The starting design is an antibody Fv modelled against glutathione S-transferase zeta class-like isoform X1 from Iris pallida, where it sits on a mostly helical surface.

Target sequence: MGDKFSRDEKIAWSQHHIARGFTALEKLLKGSAGKYATGDEPLLADVFLAPQIFAAINRFQMDMSAYPTLARINEAYDELPAFQAALPARQPDAPSSA

Starting design: VH: EVQLLESGGGLVQPGGSLRLSCAASGFTFSYYPMNWVRQAPGKGLEWVSSIKAYTGKTYYADSLKGRFTISRDNSKNTLYLQMNSLRAEDTAVYYCARLRNNNAKIWGQGTLVTVSS VL: QSVLTQPPSASGTPGQRVTISCTGTSSDAVDLESLSWYQQLPGTAPKLLIYGDNNRPSGVPNRFSGSKSGTSASLAISGLRSEDFADYYCGTYDFILRRNVFGGGTRLEIK

The predicted pose of the binder on its target:
């Protein structure tokens, strides 16, 4: 622990790395997304993406307005009961714990 | 400067209607879900309704569903609450609020609705 | 019924430290990590005081802090001042019901 980052510094570091990934994902998904990441039905990509966006918002307090495609898809995820039952707050597999 | 400014409150008789407006400025309104929250005199905060930014999906407190309708006009940066069949228990200050995004949570100053004979 | 429970009142003297609790009482997925605290001074709108676990917006003094333990969140106010007389609310998003929820509020008296 020594002179490692404070809690605020660890959160800021995680936010920075998540933001880089979301910027790249926003560009990739802008042309191909439908209601969900790759179309109008949830697929495997959505299963991985939904918990990452959830953690970004709720654990790392990120503003998704910078990623309008991801933000829109996440609003669609909010309506899926299966995705609500699998929320990362109930599972310790958040993608940004590194 | 980010601001939310409510209007349209006033005195109305039971069974009447009012439409509240909330003018947003200083941010890209269309990017954010929006909320109405009310506070009866001497009471706590009670969430009333919300509308999603992208899907447009609307949500209402269970006791209010059917009487109130939330809507938004992104071209005018304005949130609305249509309140019909008003009752005395709807007397409250009504706040417009942006609550979902963390460090950017914003409350308006509120508009008073009084429902009284 | 509120899914977030706060004591209805709290009190302290100038310079003292007080805490205000906010406890989830529902089996719903109320996420305490996204929980915020709001200060409402008499006659004014609520103002964001703490967001997330312990993040302060610009202009909020560091004598205001948040913490989480188990199923509860706490707002701590150190170095109490007479201007801290206010109502304090916790609030979060309920992901099952898809609605914002608030605690009942705590009136802080400064003696």
């Amino acid at each position: 622990m020594g002179d490692k980052f404070s809690r605020d510094e660890k959160i800021a570091w995680s936010q920075h790395h998540i933001a880089r990934g979301f910027t790249a994902l926003e560009k990739l998904l802008k042309g191909s997304a439908g209601k969900y990441a790759t179309g109008d039905e949830p697929l495997l990509a959505d299963v991985f993406l939904a918990p990452q966006i959830f953690a970004a918002i709720n654990r790392f307090q990120m503003d998704m307005s910078a990623y309008p495609t991801l933000a829109r898809i996440n609003e669609a995820y909010d309506e899926l009961p299966a995705f609500q039952a699998a929320l990362p707050a109930r599972q310790p597999d958040a993608p940004s714990s590194a | 400067e980010v601001q939310l400014l409510e209007s349209g409150g006033g005195l109305v008789q039971p069974g009447g209607s009012l439409r509240l407006s909330c003018a947003a400025s200083g941010f890209t309104f269309s990017y954010y879900p929006m909320n109405w929250v009310r506070q009866a005199p001497g009471k706590g905060l009670e969430w009333v309704s919300s509308i999603k930014a992208y899907t447009g999906k609307t949500y209402y407190a269970d006791s209010l569903k059917g009487r109130f309708t939330i809507s938004r006009d992104n071209s005018k940066n304005t949130l609305y609450l249509q309140m019909n069949s008003l009752r005395a228990e709807d007397t409250a200050v009504y706040y417009c609020a942006r609550l979902r995004n963390n460090n950017a949570k914003i409350w308006g100053q509120g508009t008073l609705v009084t429902v009284s004979s | 019924q509120s899914v977030l429970t706060q004591p209805p009142s709290a009190s302290g003297t100038p310079g003292q430290r007080v805490t205000i609790s906010c406890t989830g009482t529902s089996s719903d997925a109320v996420d305490l990590e996204s929980l915020s605290w709001y200060q409402q001074l008499p006659g004014t709108a609520p103002k964001l005081l703490i967001y997330g676990d312990n993040n302060r917006p610009s202009g909020v003094p560091n004598r205001f802090s948040g913490s989480k333990s188990g199923t509860s969140a706490s707002l701590a106010i150190s170095g109490l001042r007479s201007e801290d007389f206010a109502d304090y609310y916790c609030g979060t998003y309920d992901f099952i019901l898809r609605r914002n929820v608030f605690g009942g509020g705590t009136r802080l008296e400064i003696k």

Residues are numbered sequentially along each chain. Heavy-chain CDR-H2 lies against target E75, D78 and E79, while CDR-H1 and CDR-H3 meet the stretch from target Q61 to S65. The light chain reaches target F54, N58 and L87, and shares the acidic patch. Every structure and binding effect here is computed from models, not measured.

Heavy-chain Y32, in CDR-H1, rests against target D63 and S65 and hydrogen-bonds to both. Can you say whether Y32->T raises predicted binding? It doesn't; it lowers it. Threonine makes no lasting contact with the target. It still has a hydroxyl, but is probably too short to deliver it where tyrosine does. We keep Y32.

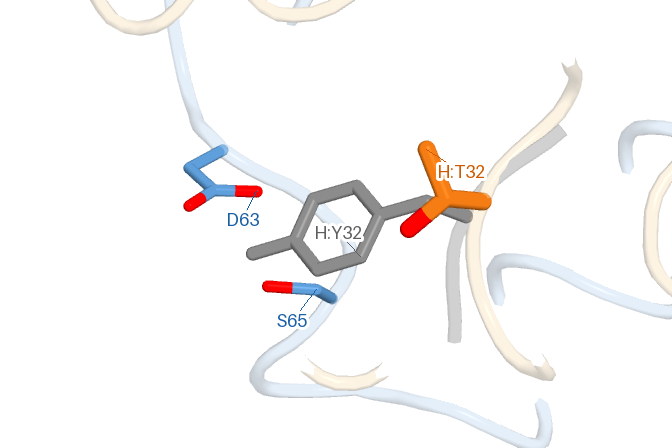
Heavy-chain Y32->T beside target D63 and S65, with the old side chain gray, the new one orange and target residues blue. Here and below, any dashes link polar atoms that lie close in one sampled model; only those that persist from model to model count as bonds in the text.

Light-chain E33, in CDR-L1, hydrogen-bonds through its backbone to target Q61. Does E33->M cost us anything in predicted binding? No, it gains binding. The Fv shifts position, methionine finds no stable partner, and light-chain F95 leaves target L87. These contacts don't explain the gain, but the candidate becomes the best design so far.

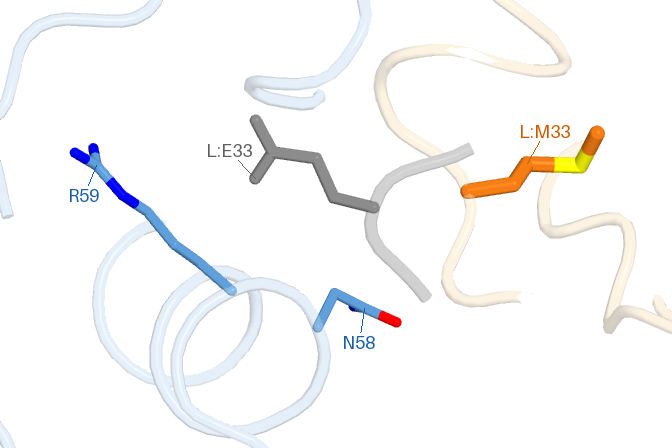
Light-chain E33->M near target N58 and R59.

Heavy-chain K52, in CDR-H2, lies against target E75 and forms a salt bridge with target D78. Is K52->G predicted to strengthen or weaken binding? It is predicted to weaken it greatly, and no reliable binding position emerges. Glycine removes a positive charge from an acidic patch and may also loosen the loop. K52 stays.

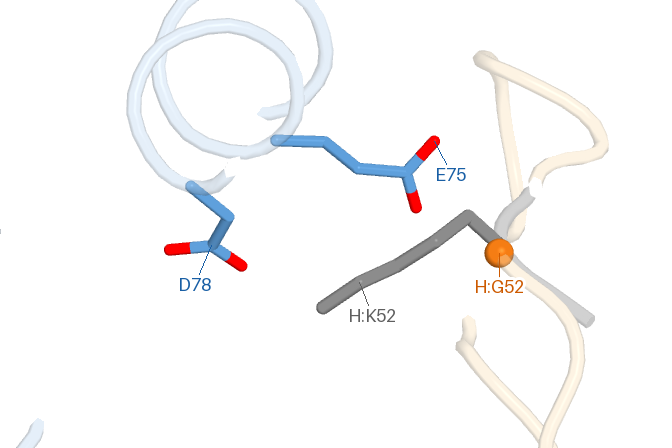
Heavy-chain K52->G with target E75 and D78.

Heavy-chain Y31, in CDR-H1, touches target S65. With Y31->R, would the binder be expected to hold on more firmly? Yes, more firmly. Arginine keeps that contact, adds a hydrogen bond to the S65 backbone and reaches target P68. Heavy-chain N101 and N102 also settle against target D63 and Q61, respectively. A long, flexible hydrogen-bond donor seems to suit this spot, and R31 is carried forward.

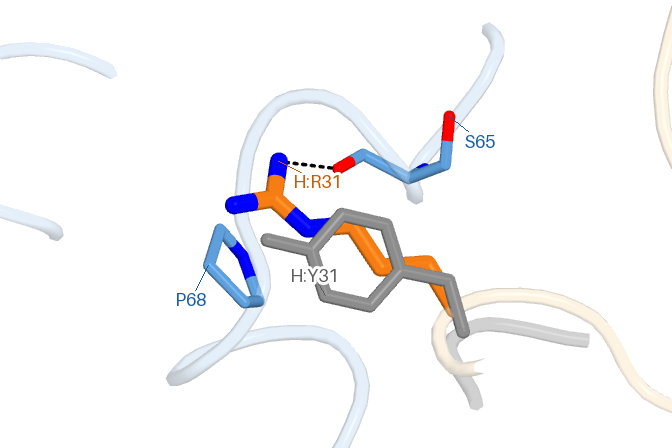
Heavy-chain Y31->R with target S65 and P68.

Heavy-chain Y54, in CDR-H2, spreads over target P68, A71, R72 and E75, and its backbone hydrogen-bonds to E75. If we make Y54->K, do we lose predicted affinity? Yes, it falls sharply, and the model cannot place the binder with confidence. Lysine probably cannot cover this helical surface as a flat ring does, and its charge may be unwelcome beside target R72. We keep the tyrosine.

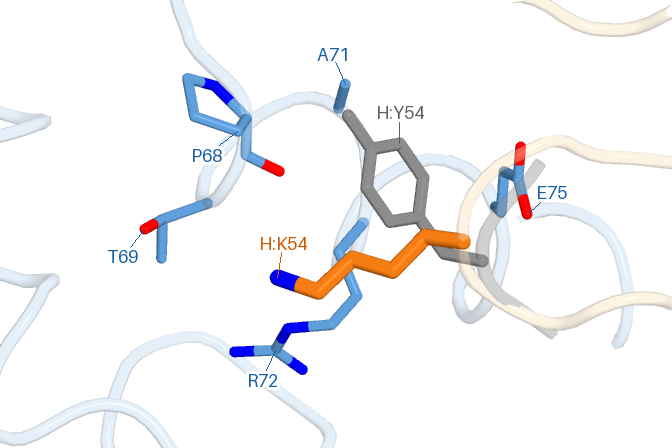
Heavy-chain Y54->K, laid onto the earlier design's pose, with target P68, T69, A71, R72 and E75.

Three light-chain replacements come together: D31->T, Y51->I and F95->Y. D31, in CDR-L1, has no regular target contact, and framework Y51 touches target Q61. F95, in CDR-L3, rests on target F54 and N58, with a backbone hydrogen bond to target Q84. Is this candidate predicted to bind more tightly than the best design so far? Yes, more tightly.

T31 remains uninvolved, and I51 still touches target Q61. Y95 keeps the old contacts, reaches target L87 and adds a hydrogen bond to target N58. Light-chain Y93 gains a hydrogen bond to target D78, although a couple of contacts elsewhere lapse. The added hydroxyl at Y95 is a plausible contributor, but its share cannot be separated out. All three replacements are carried forward.

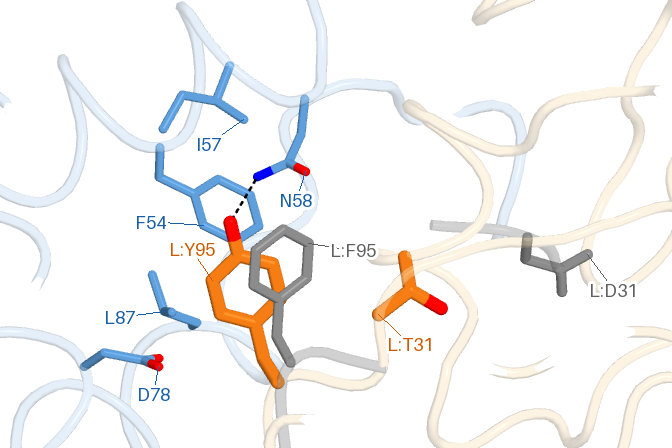
Light-chain F95->Y and D31->T with target F54, I57, N58, D78 and L87.

Light-chain M33 by now nestles against target F54, N58 and R59. Can you say whether the reversal, M33->E, raises predicted binding? It doesn't; binding is essentially flat. Glutamate touches target F54, N58 and A89 and forms a salt bridge with target R59, while light-chain Y95 loses its packing on N58. These changes may offset one another, and methionine's earlier advantage apparently depended on its surroundings. M33 stays.

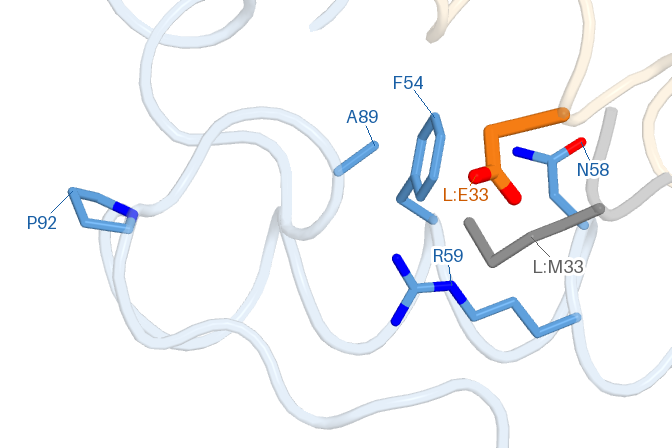
Light-chain M33->E with target F54, N58, R59, A89 and P92.

Heavy-chain K52 still leans on target E75 and pairs with target D78. Does K52->R cost us anything in predicted binding? No cost; binding holds. Arginine reproduces both interactions, which suggests that length and positive charge are what count here. With nothing gained, we keep lysine.

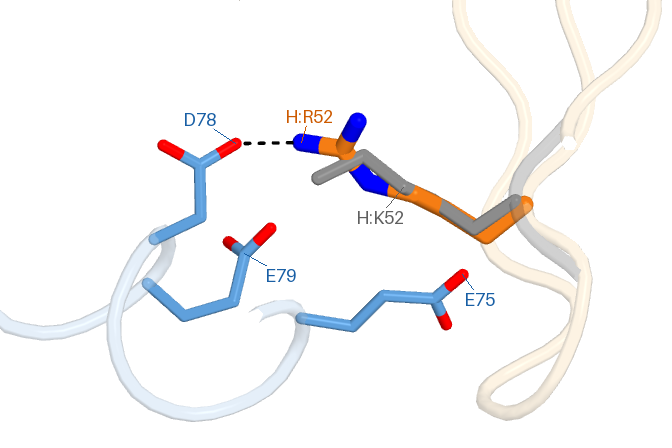
Heavy-chain K52->R with target E75, D78 and E79.

Now take heavy-chain R31->W and K52->S with light-chain N54->Y. R31 contacts target S65 and P68, K52 engages target E75 and D78, and N54, in CDR-L2, only grazes target K4 and R7. Is this candidate predicted to strengthen or weaken binding? It is predicted to weaken it severely.

The Fv moves, putting W31 on target R72, S52 on target E79 and light-chain Y54 on target I11 and Q61. Heavy-chain Y32 loses target S65, and CDR-H2 backbone bonding shifts toward target E79. Losing the salt bridge to target D78 would fit the glycine result, though any of the replacements could contribute. None is kept.

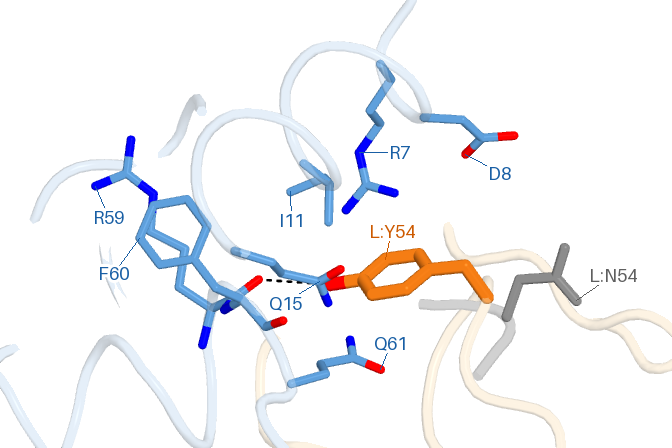
Light-chain N54->Y, with the old binder laid onto the new pose, among target R7, D8, I11, Q15, R59, F60 and Q61.

Heavy-chain R100, in CDR-H3, has no persistent contact with the target. With R100->Y, would the binder be expected to hold on more firmly? No, less firmly. Tyrosine hydrogen-bonds to the backbone of target Q61 and touches target D63, while light-chain Y95 loses its packing on target N58. The contacts give no clear reason for the decline; arginine may help shape the loop. R100 stays.

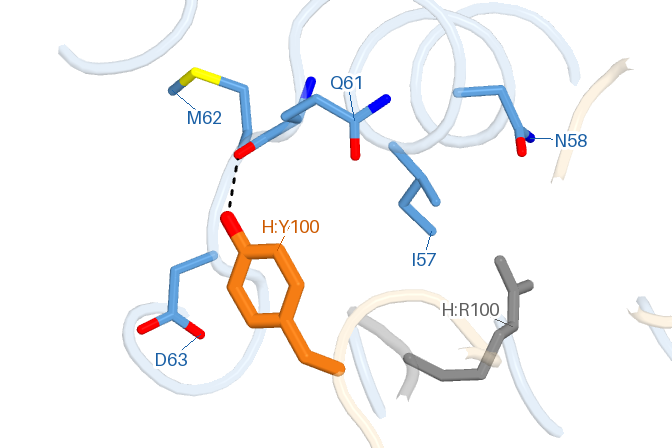
Heavy-chain R100->Y with target I57, N58, Q61, M62 and D63.

Light-chain N54 only brushes target K4 and R7. If we make N54->I, do we lose predicted affinity? No, affinity is kept. Isoleucine meets target I11, and light-chain I96 picks up target R90. These contacts are perhaps too peripheral to matter, and the replacement is not adopted.

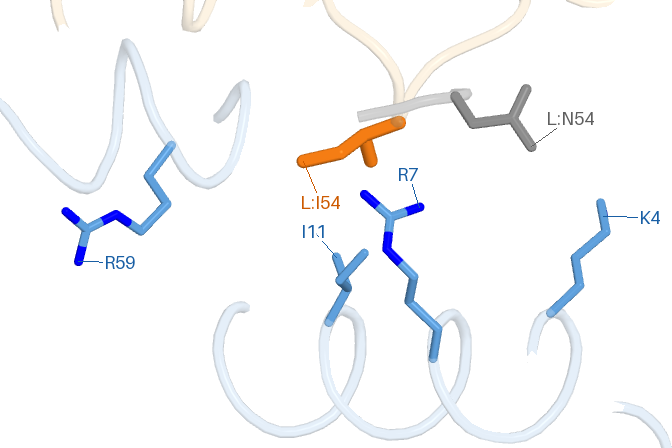
Light-chain N54->I with target K4, R7, I11 and R59.

Consider heavy-chain N101->K and N102->K, both in CDR-H3, with light-chain N54->E. All three asparagines make only glancing contact: N101 with target I57 and M62 through M64, N102 with target Q61 and D63, and N54 with target K4 and R7. Is this candidate predicted to bind more tightly than the best design so far? No, far less tightly.

K101 forms a salt bridge with target D63, K102 touches target Q61, and light-chain E54 pairs with target R7. Light-chain Y95, however, loses target L87. The new charge pairs may not repay the cost of shedding water, or the adjacent lysines may disturb their loop. No single replacement can be blamed, and all are dropped.

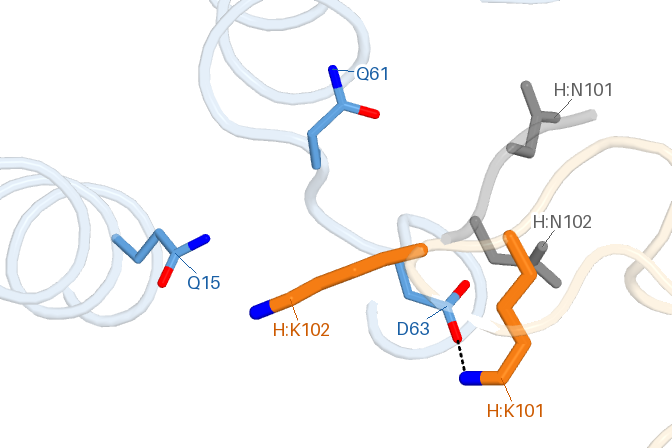
Heavy-chain N101->K and N102->K, with the old binder laid onto the new pose, near target Q15, Q61 and D63.

Light-chain I96, in CDR-L3, just skims target Q84. Can you say whether I96->V raises predicted binding? It doesn't; binding is about level. The smaller valine makes no sustained contact. Light-chain Y95 loses its backbone hydrogen bond to target Q84, while light-chain R98 gains a bond to the backbone of target E79, possibly an even trade. I96 stays.

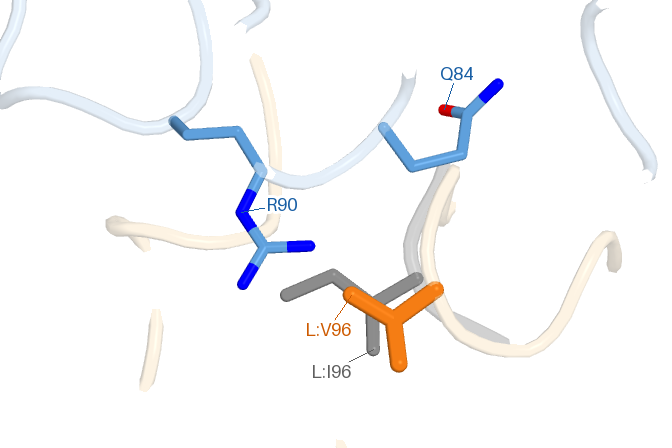
Light-chain I96->V with target Q84 and R90.

Heavy-chain A53, in CDR-H2, hydrogen-bonds through its backbone to target E75. Does A53->H cost us anything in predicted binding? Yes, a great deal is lost. Histidine bonds to E75 with its side chain in place of the backbone, and light-chain Y95 loses target Q84 and L87. The bulkier residue probably disturbs the loop's close fit, with effects reaching across the interface. We keep alanine.

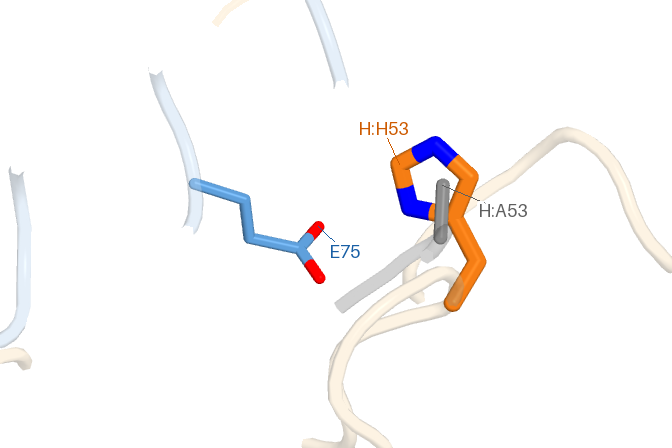
Heavy-chain A53->H with target E75.

Take heavy-chain T55->S with light-chain S34->L and Y95->P. T55, in CDR-H2, touches target E75 and bonds to it through the backbone. S34, in CDR-L1, hydrogen-bonds to target N58, and Y95 engages target F54, N58, Q84 and L87. Is this candidate predicted to strengthen or weaken binding? It is predicted to weaken it.

S55 bonds to target E75 through both backbone and side chain, L34 lies on target F54 and N58, and P95 touches only target Q84. Heavy-chain K57 gains a salt bridge with target E79. Losing the aromatic ring and the hydrogen bonds to target N58 may outweigh the gains, though the effects cannot be separated. None is carried forward.

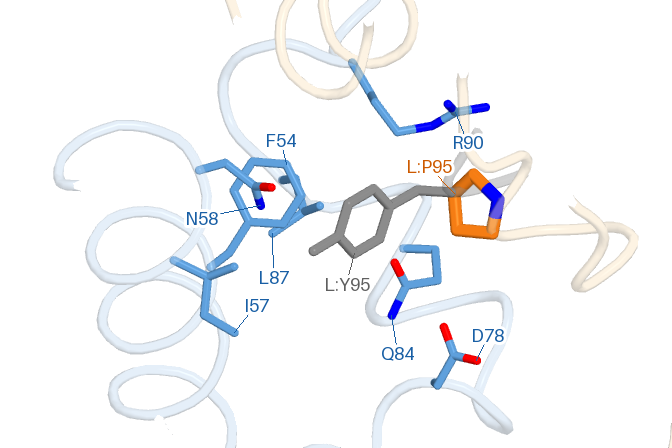
Light-chain Y95->P with target F54, I57, N58, D78, Q84, L87 and R90.

The best design overall combines heavy-chain Y31->R with light-chain D31->T, E33->M, Y51->I and F95->Y. It is predicted to bind far better than the starting design, and its interface is modelled with confidence.

Final design: VH: EVQLLESGGGLVQPGGSLRLSCAASGFTFSRYPMNWVRQAPGKGLEWVSSIKAYTGKTYYADSLKGRFTISRDNSKNTLYLQMNSLRAEDTAVYYCARLRNNNAKIWGQGTLVTVSS VL: QSVLTQPPSASGTPGQRVTISCTGTSSDAVTLMSLSWYQQLPGTAPKLLIIGDNNRPSGVPNRFSGSKSGTSASLAISGLRSEDFADYYCGTYDYILRRNVFGGGTRLEIK

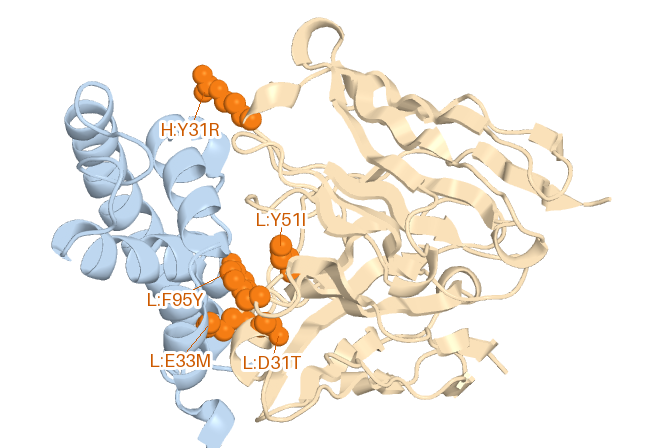
The whole final complex, with the target pale blue, the binder pale orange and side chains that differ from the start as orange spheres.

At the acidic patch of target E75, D78 and E79, the predictions favor a closely fitted CDR-H2: lysine or arginine at heavy-chain 52, a small residue at 53 whose backbone can bond to E75, and an aromatic ring at 54 over target A71 and R72. Around target D63, S65 and P68, they favor far-reaching hydrogen-bond donors, namely heavy-chain R31 and Y32.

Light-chain Y95 covers target F54, N58 and L87 in the best design, although the evidence for it comes only from combined replacements. Light-chain 33 accepts methionine or glutamate in that design, and light-chain 54 and 96 tolerate the modest hydrophobic replacements tried.

The predictions argue against shortening heavy-chain 32 or 52, enlarging heavy-chain 53, or trading the ring at heavy-chain 54 for lysine. They also advise caution in CDR-H3, where candidates gained hydrogen bonds or salt bridges yet lost predicted binding.